# Shaping an antibody Fv against a PqqD family protein

A protein surface that mixes oily and charged side chains poses a double problem: a binder must cover the nonpolar groups without burying charges unpaired. Here an antibody Fv faced such a surface on a PqqD family protein from Bacillota. Nothing was measured, and all structures and outcomes were computed predictions.

Target: MAIPFIMMSLDKPRKLRFGMGAMVEFEQLTGIKLMELNDEMSMDVCSKLLWIMLKQEDKELTLEKTCELIDEYAESITEVITAITKAIEAAFQKETNHPNVKPLKK

Starting Fv: VH: EVQLQQSGAELVRPGSSVKISCKGSGYNFTVRLINWVKQRPGQGLEWIGQIFALLGFTNYNGKFKGKATLTADKSSSTAYMQLSSLTSEDSAVYFCASYSSAPGEPLDFWGQGTSVTVSS VL: DIVLTQSPASLTVSLGQRATISCRASESLLKFGDNWLHWYQQKPGQPPKLLIYRASNLASGIPARFSGSGSRTDFTLTINPVEADDVATYYCQQSDSDTLTFGGGTKLEIK

Backbone model:
Amino acid sequence: MAIPFIMMSLDKPRKLRFGMGAMVEFEQLTGIKLMELNDEMSMDVCSKLLWIMLKQEDKELTLEKTCELIDEYAESITEVITAITKAIEAAFQKETNHPNVKPLKK
Amino acid sequence: EVQLQQSGAELVRPGSSVKISCKGSGYNFTVRLINWVKQRPGQGLEWIGQIFALLGFTNYNGKFKGKATLTADKSSSTAYMQLSSLTSEDSAVYFCASYSSAPGEPLDFWGQGTSVTVSS
Amino acid sequence: DIVLTQSPASLTVSLGQRATISCRASESLLKFGDNWLHWYQQKPGQPPKLLIYRASNLASGIPARFSGSGSRTDFTLTINPVEADDVATYYCQQSDSDTLTFGGGTKLEIK
Repeated sequence: MAIPFIMMSLDKPRKLRFGMGAMVEFEQLTGIKLMELNDEMSMDVCSKLLWIMLKQEDKELTLEKTCELIDEYAESITEVITAITKAIEAAFQKETNHPNVKPLKK
Repeated sequence: EVQLQQSGAELVRPGSSVKISCKGSGYNFTVRLINWVKQRPGQGLEWIGQIFALLGFTNYNGKFKGKATLTADKSSSTAYMQLSSLTSEDSAVYFCASYSSAPGEPLDFWGQGTSVTVSS
Repeated sequence: DIVLTQSPASLTVSLGQRATISCRASESLLKFGDNWLHWYQQKPGQPPKLLIYRASNLASGIPARFSGSGSRTDFTLTINPVEADDVATYYCQQSDSDTLTFGGGTKLEIK
């Protein structure tokens, strides 16, 4: 099984992935240690998380372009944070006997 | 396995506040969305909101903004819901719930429920 | 918010018959090739129990006499044949938006 992903509608349907490689890349590129975050998520952290998750499927994507995608296509910041949250949750899940949310497309 | 254990029944007075808990085990609490659901006697299910402890993210049903406040304690793997300015309309069973193993969507694990009774 | 309207509000059937419960959504729940609608069974004094996820997928440990169908805005839960253990209230729930909503419920009784 490939690392699970979450779909999000931006300029087009986009995949968010946050496997180990993405987590390492996030920490290396941002200097932010995800598991040491305080209880308040900033827009800086939010935009960088989304950027890294999206670039797993779009290697040329920049942080600046990611912010433009949020501004133009996201219905709310809550939608963005919810998608990020679901992608993180999926990355830490262990396969079980319970049904999984199926990715829309591969 | 995921287990959600809720605090015991509450009998409270109108105008007061109550805080109920939902302790998770069998998973990494900080990276799991915890949802809260209200059910009045003989009535249906109403979603209150959700919390993601890692990011400090909360998302509320607009009907419950100002009524419910969701918090979490990462060190004890416990989510909390505080209900303020209690009235008889707040008398209900409150459930916490989460999904099992994949991102999103069905609420597959449920706590046993916490009964809150508001009486004068 | 996406409104889910269940019908009927209550349903009485004989053992061995088919029960059909409807859920209509105010907006299409079809996104990314899946319908984000789920069905739950709730017995008195118990939390809800997942029956069907994403419209038509049977949850683990649920008998095959439960099935789900439908797409976009119109969904159906079918219980066939109905058994005594099926006396409960049934709810649909959508997760297509970041605000979750439930249907009003359908109470199933055995004659």

Residues were numbered sequentially along each chain, without an antibody numbering scheme.

Variant 1. Heavy-chain F52H was paired with light-chain F32I. Phe52 had rested against target Thr85 and Ile88, and Phe32 against target Met7, Met8 and Pro13. When these swaps were introduced, the predicted complex was far weaker, and the starting design was kept. No reliable pose emerged. Either swap could have spoiled a nonpolar contact.

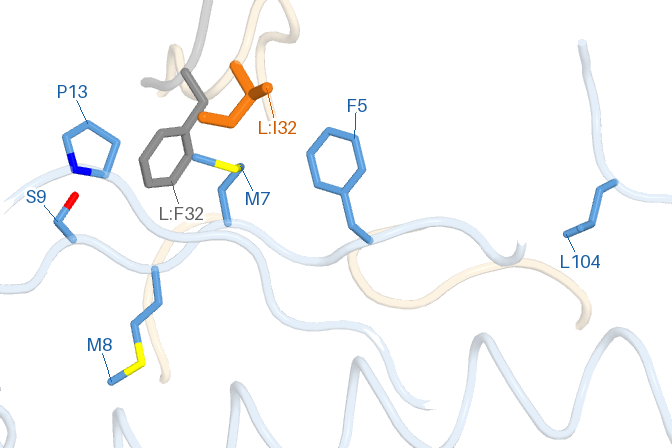
Light-chain F32I near target Met7, Met8 and Pro13, with the old side chain gray, the new one orange and the target blue. Here and below, any dashes link polar atoms that lie close in one sampled model; a bond that most other predictions lack is treated as absent in the text.

Variant 2. Heavy-chain G56S replaced a glycine that grazed target Asp39. Bearing this swap, the Fv was predicted to bind more strongly, and it became the best design so far. Ser56 lay against target Glu40, although contacts with target His98 and Asn100 were lost elsewhere. A small polar side chain plausibly suited this acidic loop.

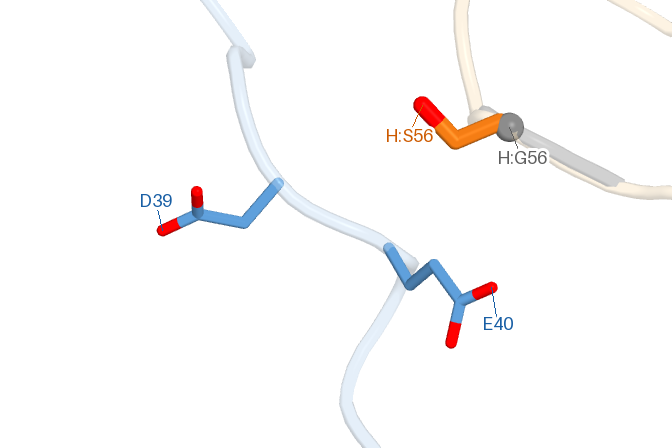
Heavy-chain G56S beside target Asp39 and Glu40.

Variant 3. Heavy-chain G104F accompanied light-chain S60N. Gly104 had brushed target Lys86, while Ser60 had no lasting contact. Compared with the best design so far, the pair was predicted to leave affinity about the same and was not retained. Phe104 packed against Lys86, and Asn60 formed a backbone hydrogen bond with target Asn100. Losing the bond from heavy-chain Ser101 to target Gln93 may have offset these gains.

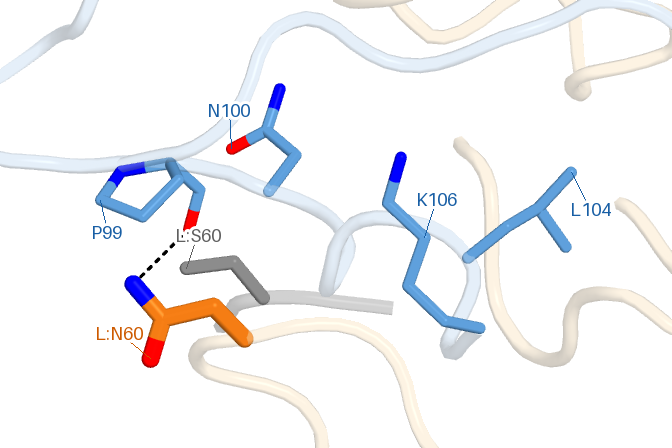
Light-chain S60N near target Pro99 and Asn100.

Variant 4. Heavy-chain Y99R was combined with light-chain D98T. Tyr99 had lightly touched target Glu89, and Asp98 had lain against target Thr82. The swaps rendered the Fv far less potent in the prediction and were discarded. The complex could not be modelled with confidence. Arginine might have been expected to pair with Glu89, but the effects of the two swaps could not be separated.

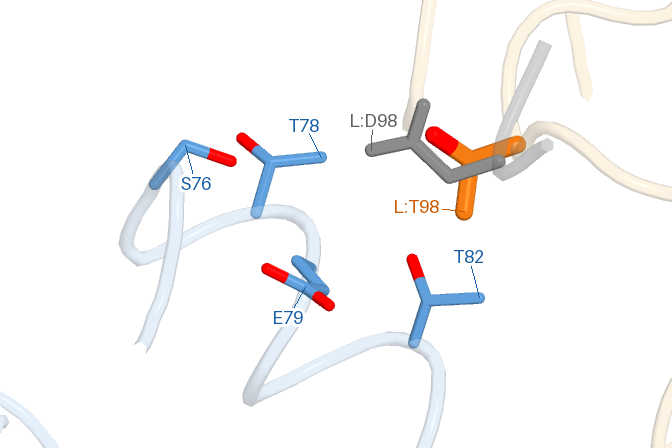
Light-chain D98T near target Thr78, Glu79 and Thr82, overlaid on the earlier design's pose.

Variant 5. Light-chain F32W enlarged the ring lying on target Met7, Met8 and Pro13. With tryptophan introduced, the modelled complex was about as tight as before, so phenylalanine stayed. Trp32 met the same residues, suggesting that this patch had room for a larger aromatic group but offered it nothing extra.

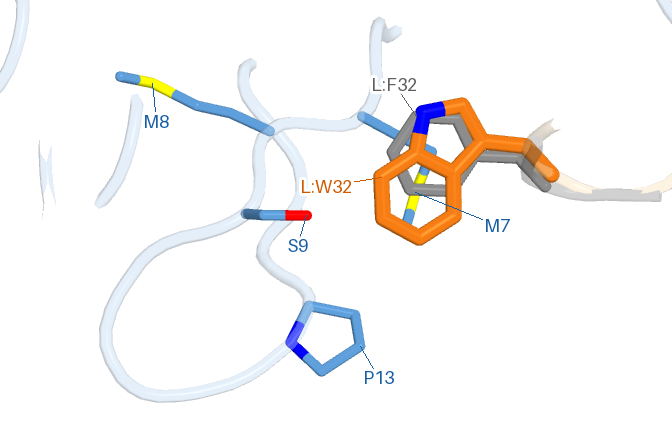
Light-chain F32W beside target Met7, Met8, Ser9 and Pro13.

Variant 6. Heavy-chain F52Y/F57H altered the ring on target Thr85 and Ile88 and the ring on target Thr78, Ile81 and Thr82. Bearing both swaps, the Fv was predicted to bind far less strongly, and neither was kept. No dependable pose was found. Both added polar atoms where phenylalanine had covered a largely nonpolar helix face, a likely cost of either swap.

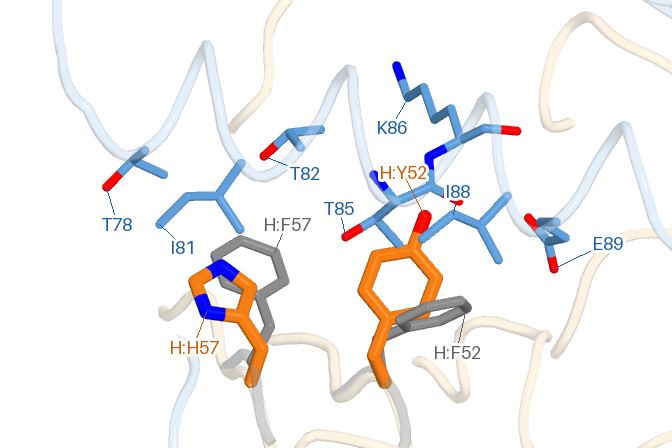
Heavy-chain F52Y/F57H near target Ile81, Thr85 and Ile88, overlaid on the earlier design's pose.

Variant 7. Light-chain F32K put a charge in place of the ring covering target Met7, Met8 and Pro13. Against the best design so far, it was predicted to reduce affinity sharply and was rejected. The Fv had no convincing placement. Since tryptophan had been tolerated, these nonpolar side chains probably needed a broad hydrophobic partner, which flexible, charged lysine could not supply.

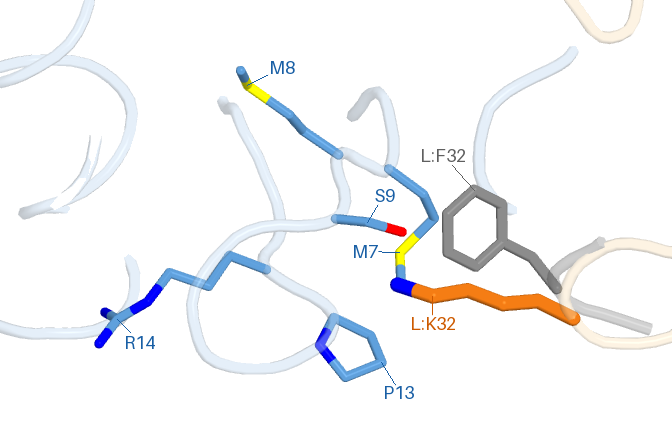
Light-chain F32K near target Met7, Met8 and Pro13, overlaid on the earlier design's pose.

Variant 8. Heavy-chain S101T added a methyl group to a serine that hydrogen-bonded with target Gln93 and Lys102. The swap left predicted potency essentially unchanged and was set aside. Thr101 merely skimmed Gln93, so the serine's bonds apparently contributed little, perhaps because water competes well for exposed polar groups.

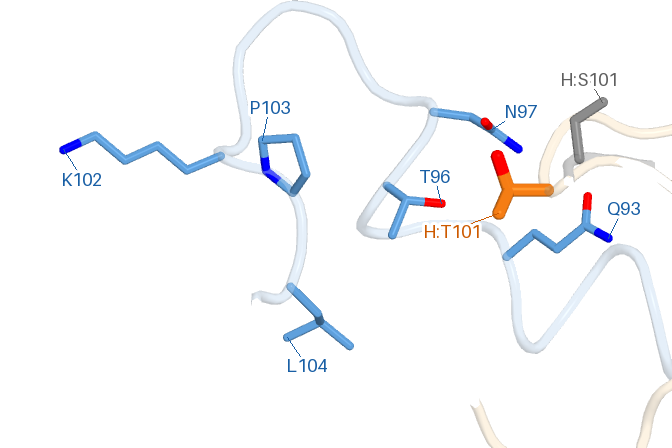
Heavy-chain S101T near target Gln93 and Lys102.

Variant 9. Heavy-chain Y27R/Y99F replaced two tyrosines: Tyr27 had no steady target contact, and Tyr99 only brushed target Glu89. When the pair was introduced, the predicted complex was far tighter, and this became the best design so far. Neither new residue held a contact with the target, but the pose shifted. Heavy-chain Asn28 gained a hydrogen bond to the backbone of target Phe92, and heavy-chain Ser100 and Leu107 reached target Gln93. The benefit seemed indirect, perhaps through repositioned loops, and could not be assigned to either swap.

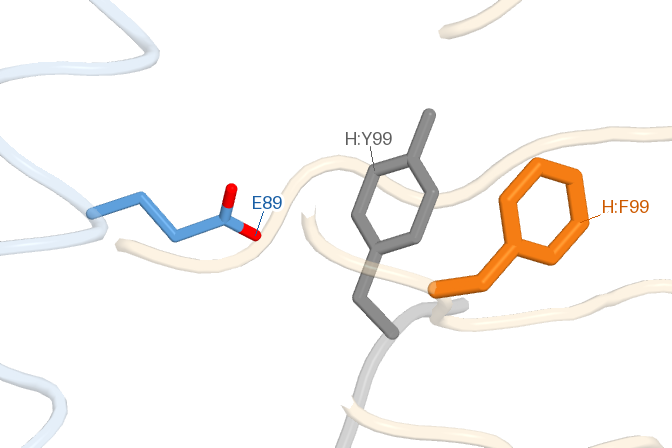
Heavy-chain Y99F near target Glu89.

Variant 10. Heavy-chain L33G/F52W changed two neighbors on the target helix. Leu33 had packed against target Glu89 and bonded to it through its own backbone, while Phe52 covered target Thr85 and Ile88. Bearing these swaps, the Fv was predicted to bind much more weakly, and both were dropped. No trustworthy pose resulted. Glycine may have left a cavity and loosened the backbone, or tryptophan may have crowded the helix.

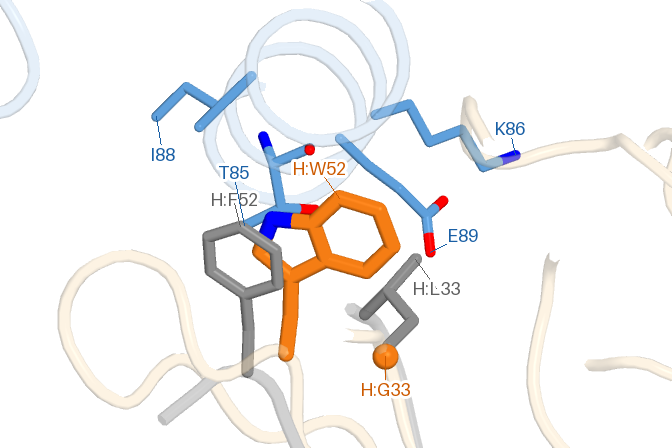
Heavy-chain L33G/F52W near target Thr85, Ile88 and Glu89, overlaid on the earlier design's pose.

Variant 11. Heavy-chain S101D/G104E added two acidic groups. Ser101 now grazed target Ile6 and Lys86, and Gly104 had no stable contact. Relative to the best design so far, the pair was predicted to roughly preserve affinity and was not adopted. Asp101 formed a salt bridge with Lys86, while Glu104 found no partner. The bridge may only have repaid the cost of stripping water from its charges.

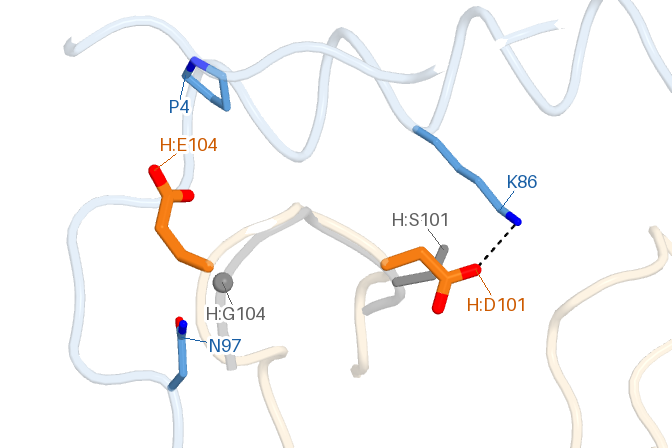
Heavy-chain S101D/G104E near target Pro4, Lys86 and Asn97.

Variant 12. Heavy-chain P103V/G104E replaced a proline resting on target Pro4 and the adjacent noncontacting glycine. The swaps rendered the Fv more potent in the prediction, making it the best design so far. Val103 lightly touched target Pro4, Phe5, Ile6 and Ala90, and Glu104 skimmed target Val101. The pose moved, bringing heavy-chain Leu33 and Ala102 onto target Lys86 and heavy-chain Arg32 onto target Glu89. Proline and glycine both strongly influence backbone shape, so the loop probably resettled, though neither swap was tested alone.

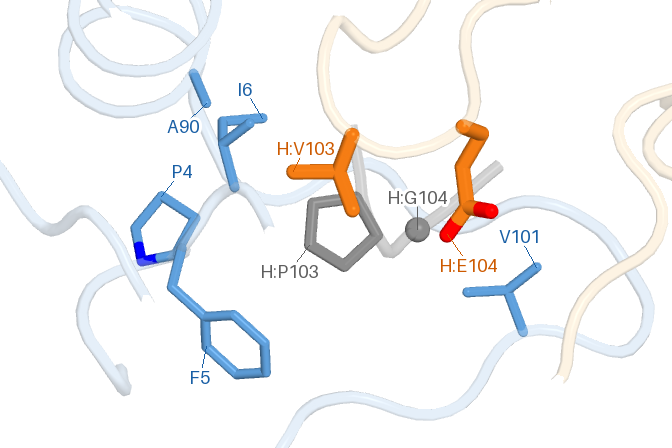
Heavy-chain P103V/G104E near target Pro4, Phe5, Ile6, Ala90 and Val101.

Variant 13. Heavy-chain R32L was joined by light-chain Y53H. Arg32 had lain against target Glu89, and Tyr53 against target Val101. With these swaps introduced, the modelled complex was weaker, and they were not carried forward. Leu32 scarcely reached Glu89, His53 lost steady contact, and the pose shifted. Either removing a positive charge beside the glutamate or shrinking the ring beside the valine could have been responsible.

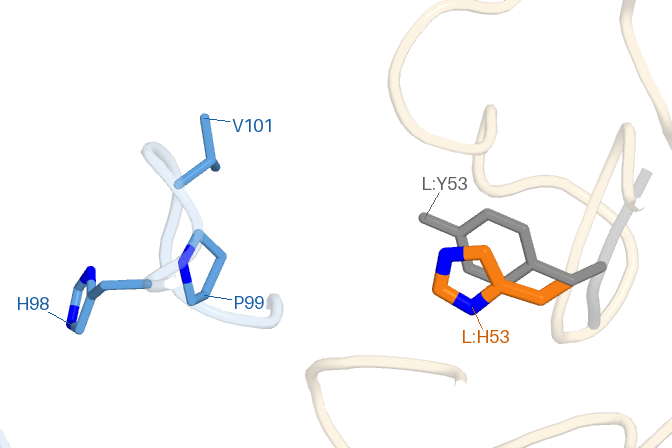
Light-chain Y53H near target His98, Pro99 and Val101.

Variant 14. Heavy-chain F57V/A102P changed the ring on target Ile81, Thr82 and Thr85, and an alanine that sat on target Lys86, Glu89 and Ala90 with a backbone hydrogen bond to target Gln93. Bearing the pair, the Fv was predicted to bind less strongly, so both were abandoned. Val57 touched target Met41 and Ile81 but neither threonine. Pro102 kept the packing but lost the bond, perhaps because proline has no amide hydrogen. Either loss might have mattered.

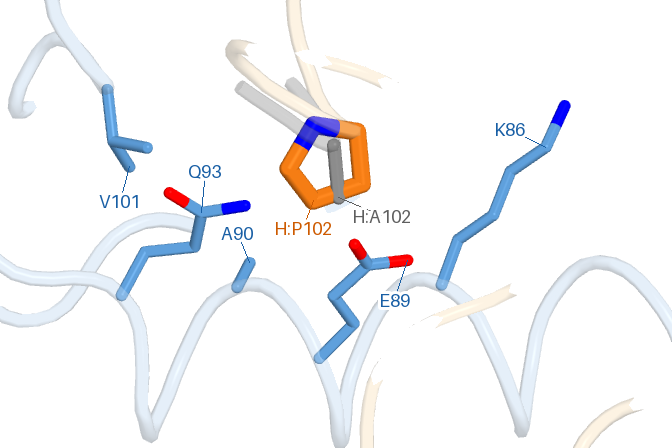
Heavy-chain A102P near target Lys86, Glu89, Ala90 and Gln93.

Variant 15. Heavy-chain F52W alone enlarged the ring on target Thr85 and Ile88. Compared with the best design so far, it was predicted to reduce affinity and was not kept. Trp52 retained both contacts, but nearby heavy-chain residues gained contacts with target Met35 and Leu37 while losing those with Glu40, Leu49 and Glu89. The bulkier ring probably displaced its neighbors. The drop was milder than in variant 10, hinting that L33G had contributed there, although the parent designs differed.

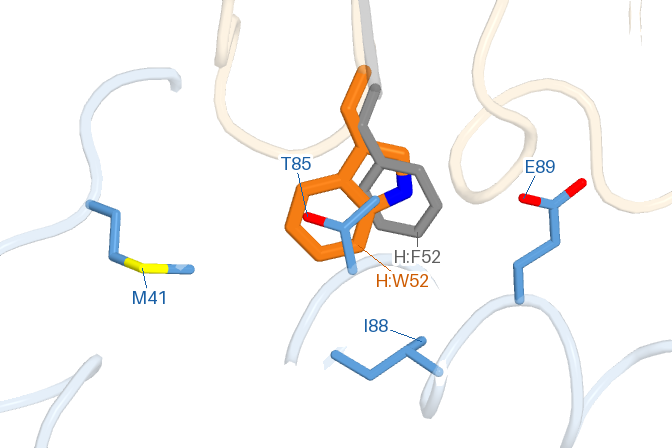
Heavy-chain F52W near target Met41, Thr85, Ile88 and Glu89.

The best design overall was variant 12, carrying heavy-chain Y27R/G56S/Y99F/P103V/G104E. Its modelled interface was confident, and it was predicted to bind far better than the starting Fv.

Final Fv: VH: EVQLQQSGAELVRPGSSVKISCKGSGRNFTVRLINWVKQRPGQGLEWIGQIFALLSFTNYNGKFKGKATLTADKSSSTAYMQLSSLTSEDSAVYFCASFSSAVEEPLDFWGQGTSVTVSS VL: DIVLTQSPASLTVSLGQRATISCRASESLLKFGDNWLHWYQQKPGQPPKLLIYRASNLASGIPARFSGSGSRTDFTLTINPVEADDVATYYCQQSDSDTLTFGGGTKLEIK

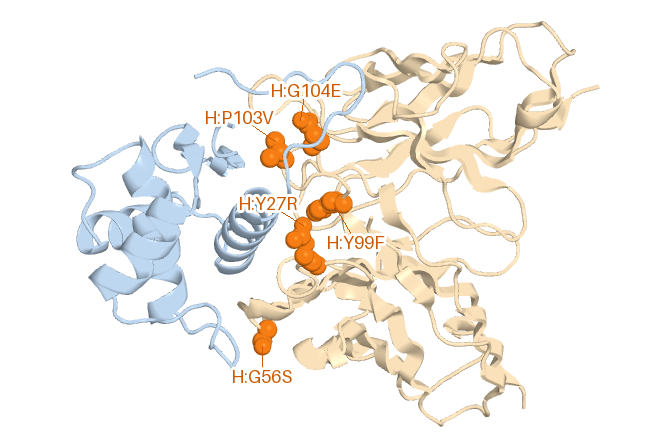
The final complex, with the target pale blue, the Fv pale orange and side chains differing from the start as orange spheres.

The predictions favored nonpolar coverage of the target helix from Ile81 to Phe92, supplied by heavy-chain Val31, Leu33, Phe52 and Phe57. Every variant that replaced either phenylalanine fared worse, although only F52W was tested alone. Heavy-chain Leu54 and Leu55 covered target Leu34, Met35 and Met41, while a small polar residue at heavy-chain position 56 suited target Glu40. Target Met7, Met8 and Pro13 favored phenylalanine or tryptophan at light-chain position 32.

Polar partners bordered this core: heavy-chain Arg32 at target Glu89, heavy-chain Glu105 at target Lys86, and the backbone of heavy-chain Ala102 at target Gln93. The favored pairs at heavy-chain positions 27/99 and 103/104 appeared to help by adjusting the pose, whereas an extra salt bridge to target Lys86 came with no net gain. The predictions argued most directly against charge at light-chain position 32 and added bulk at heavy-chain position 52, and more tentatively against polar or smaller side chains over the helix.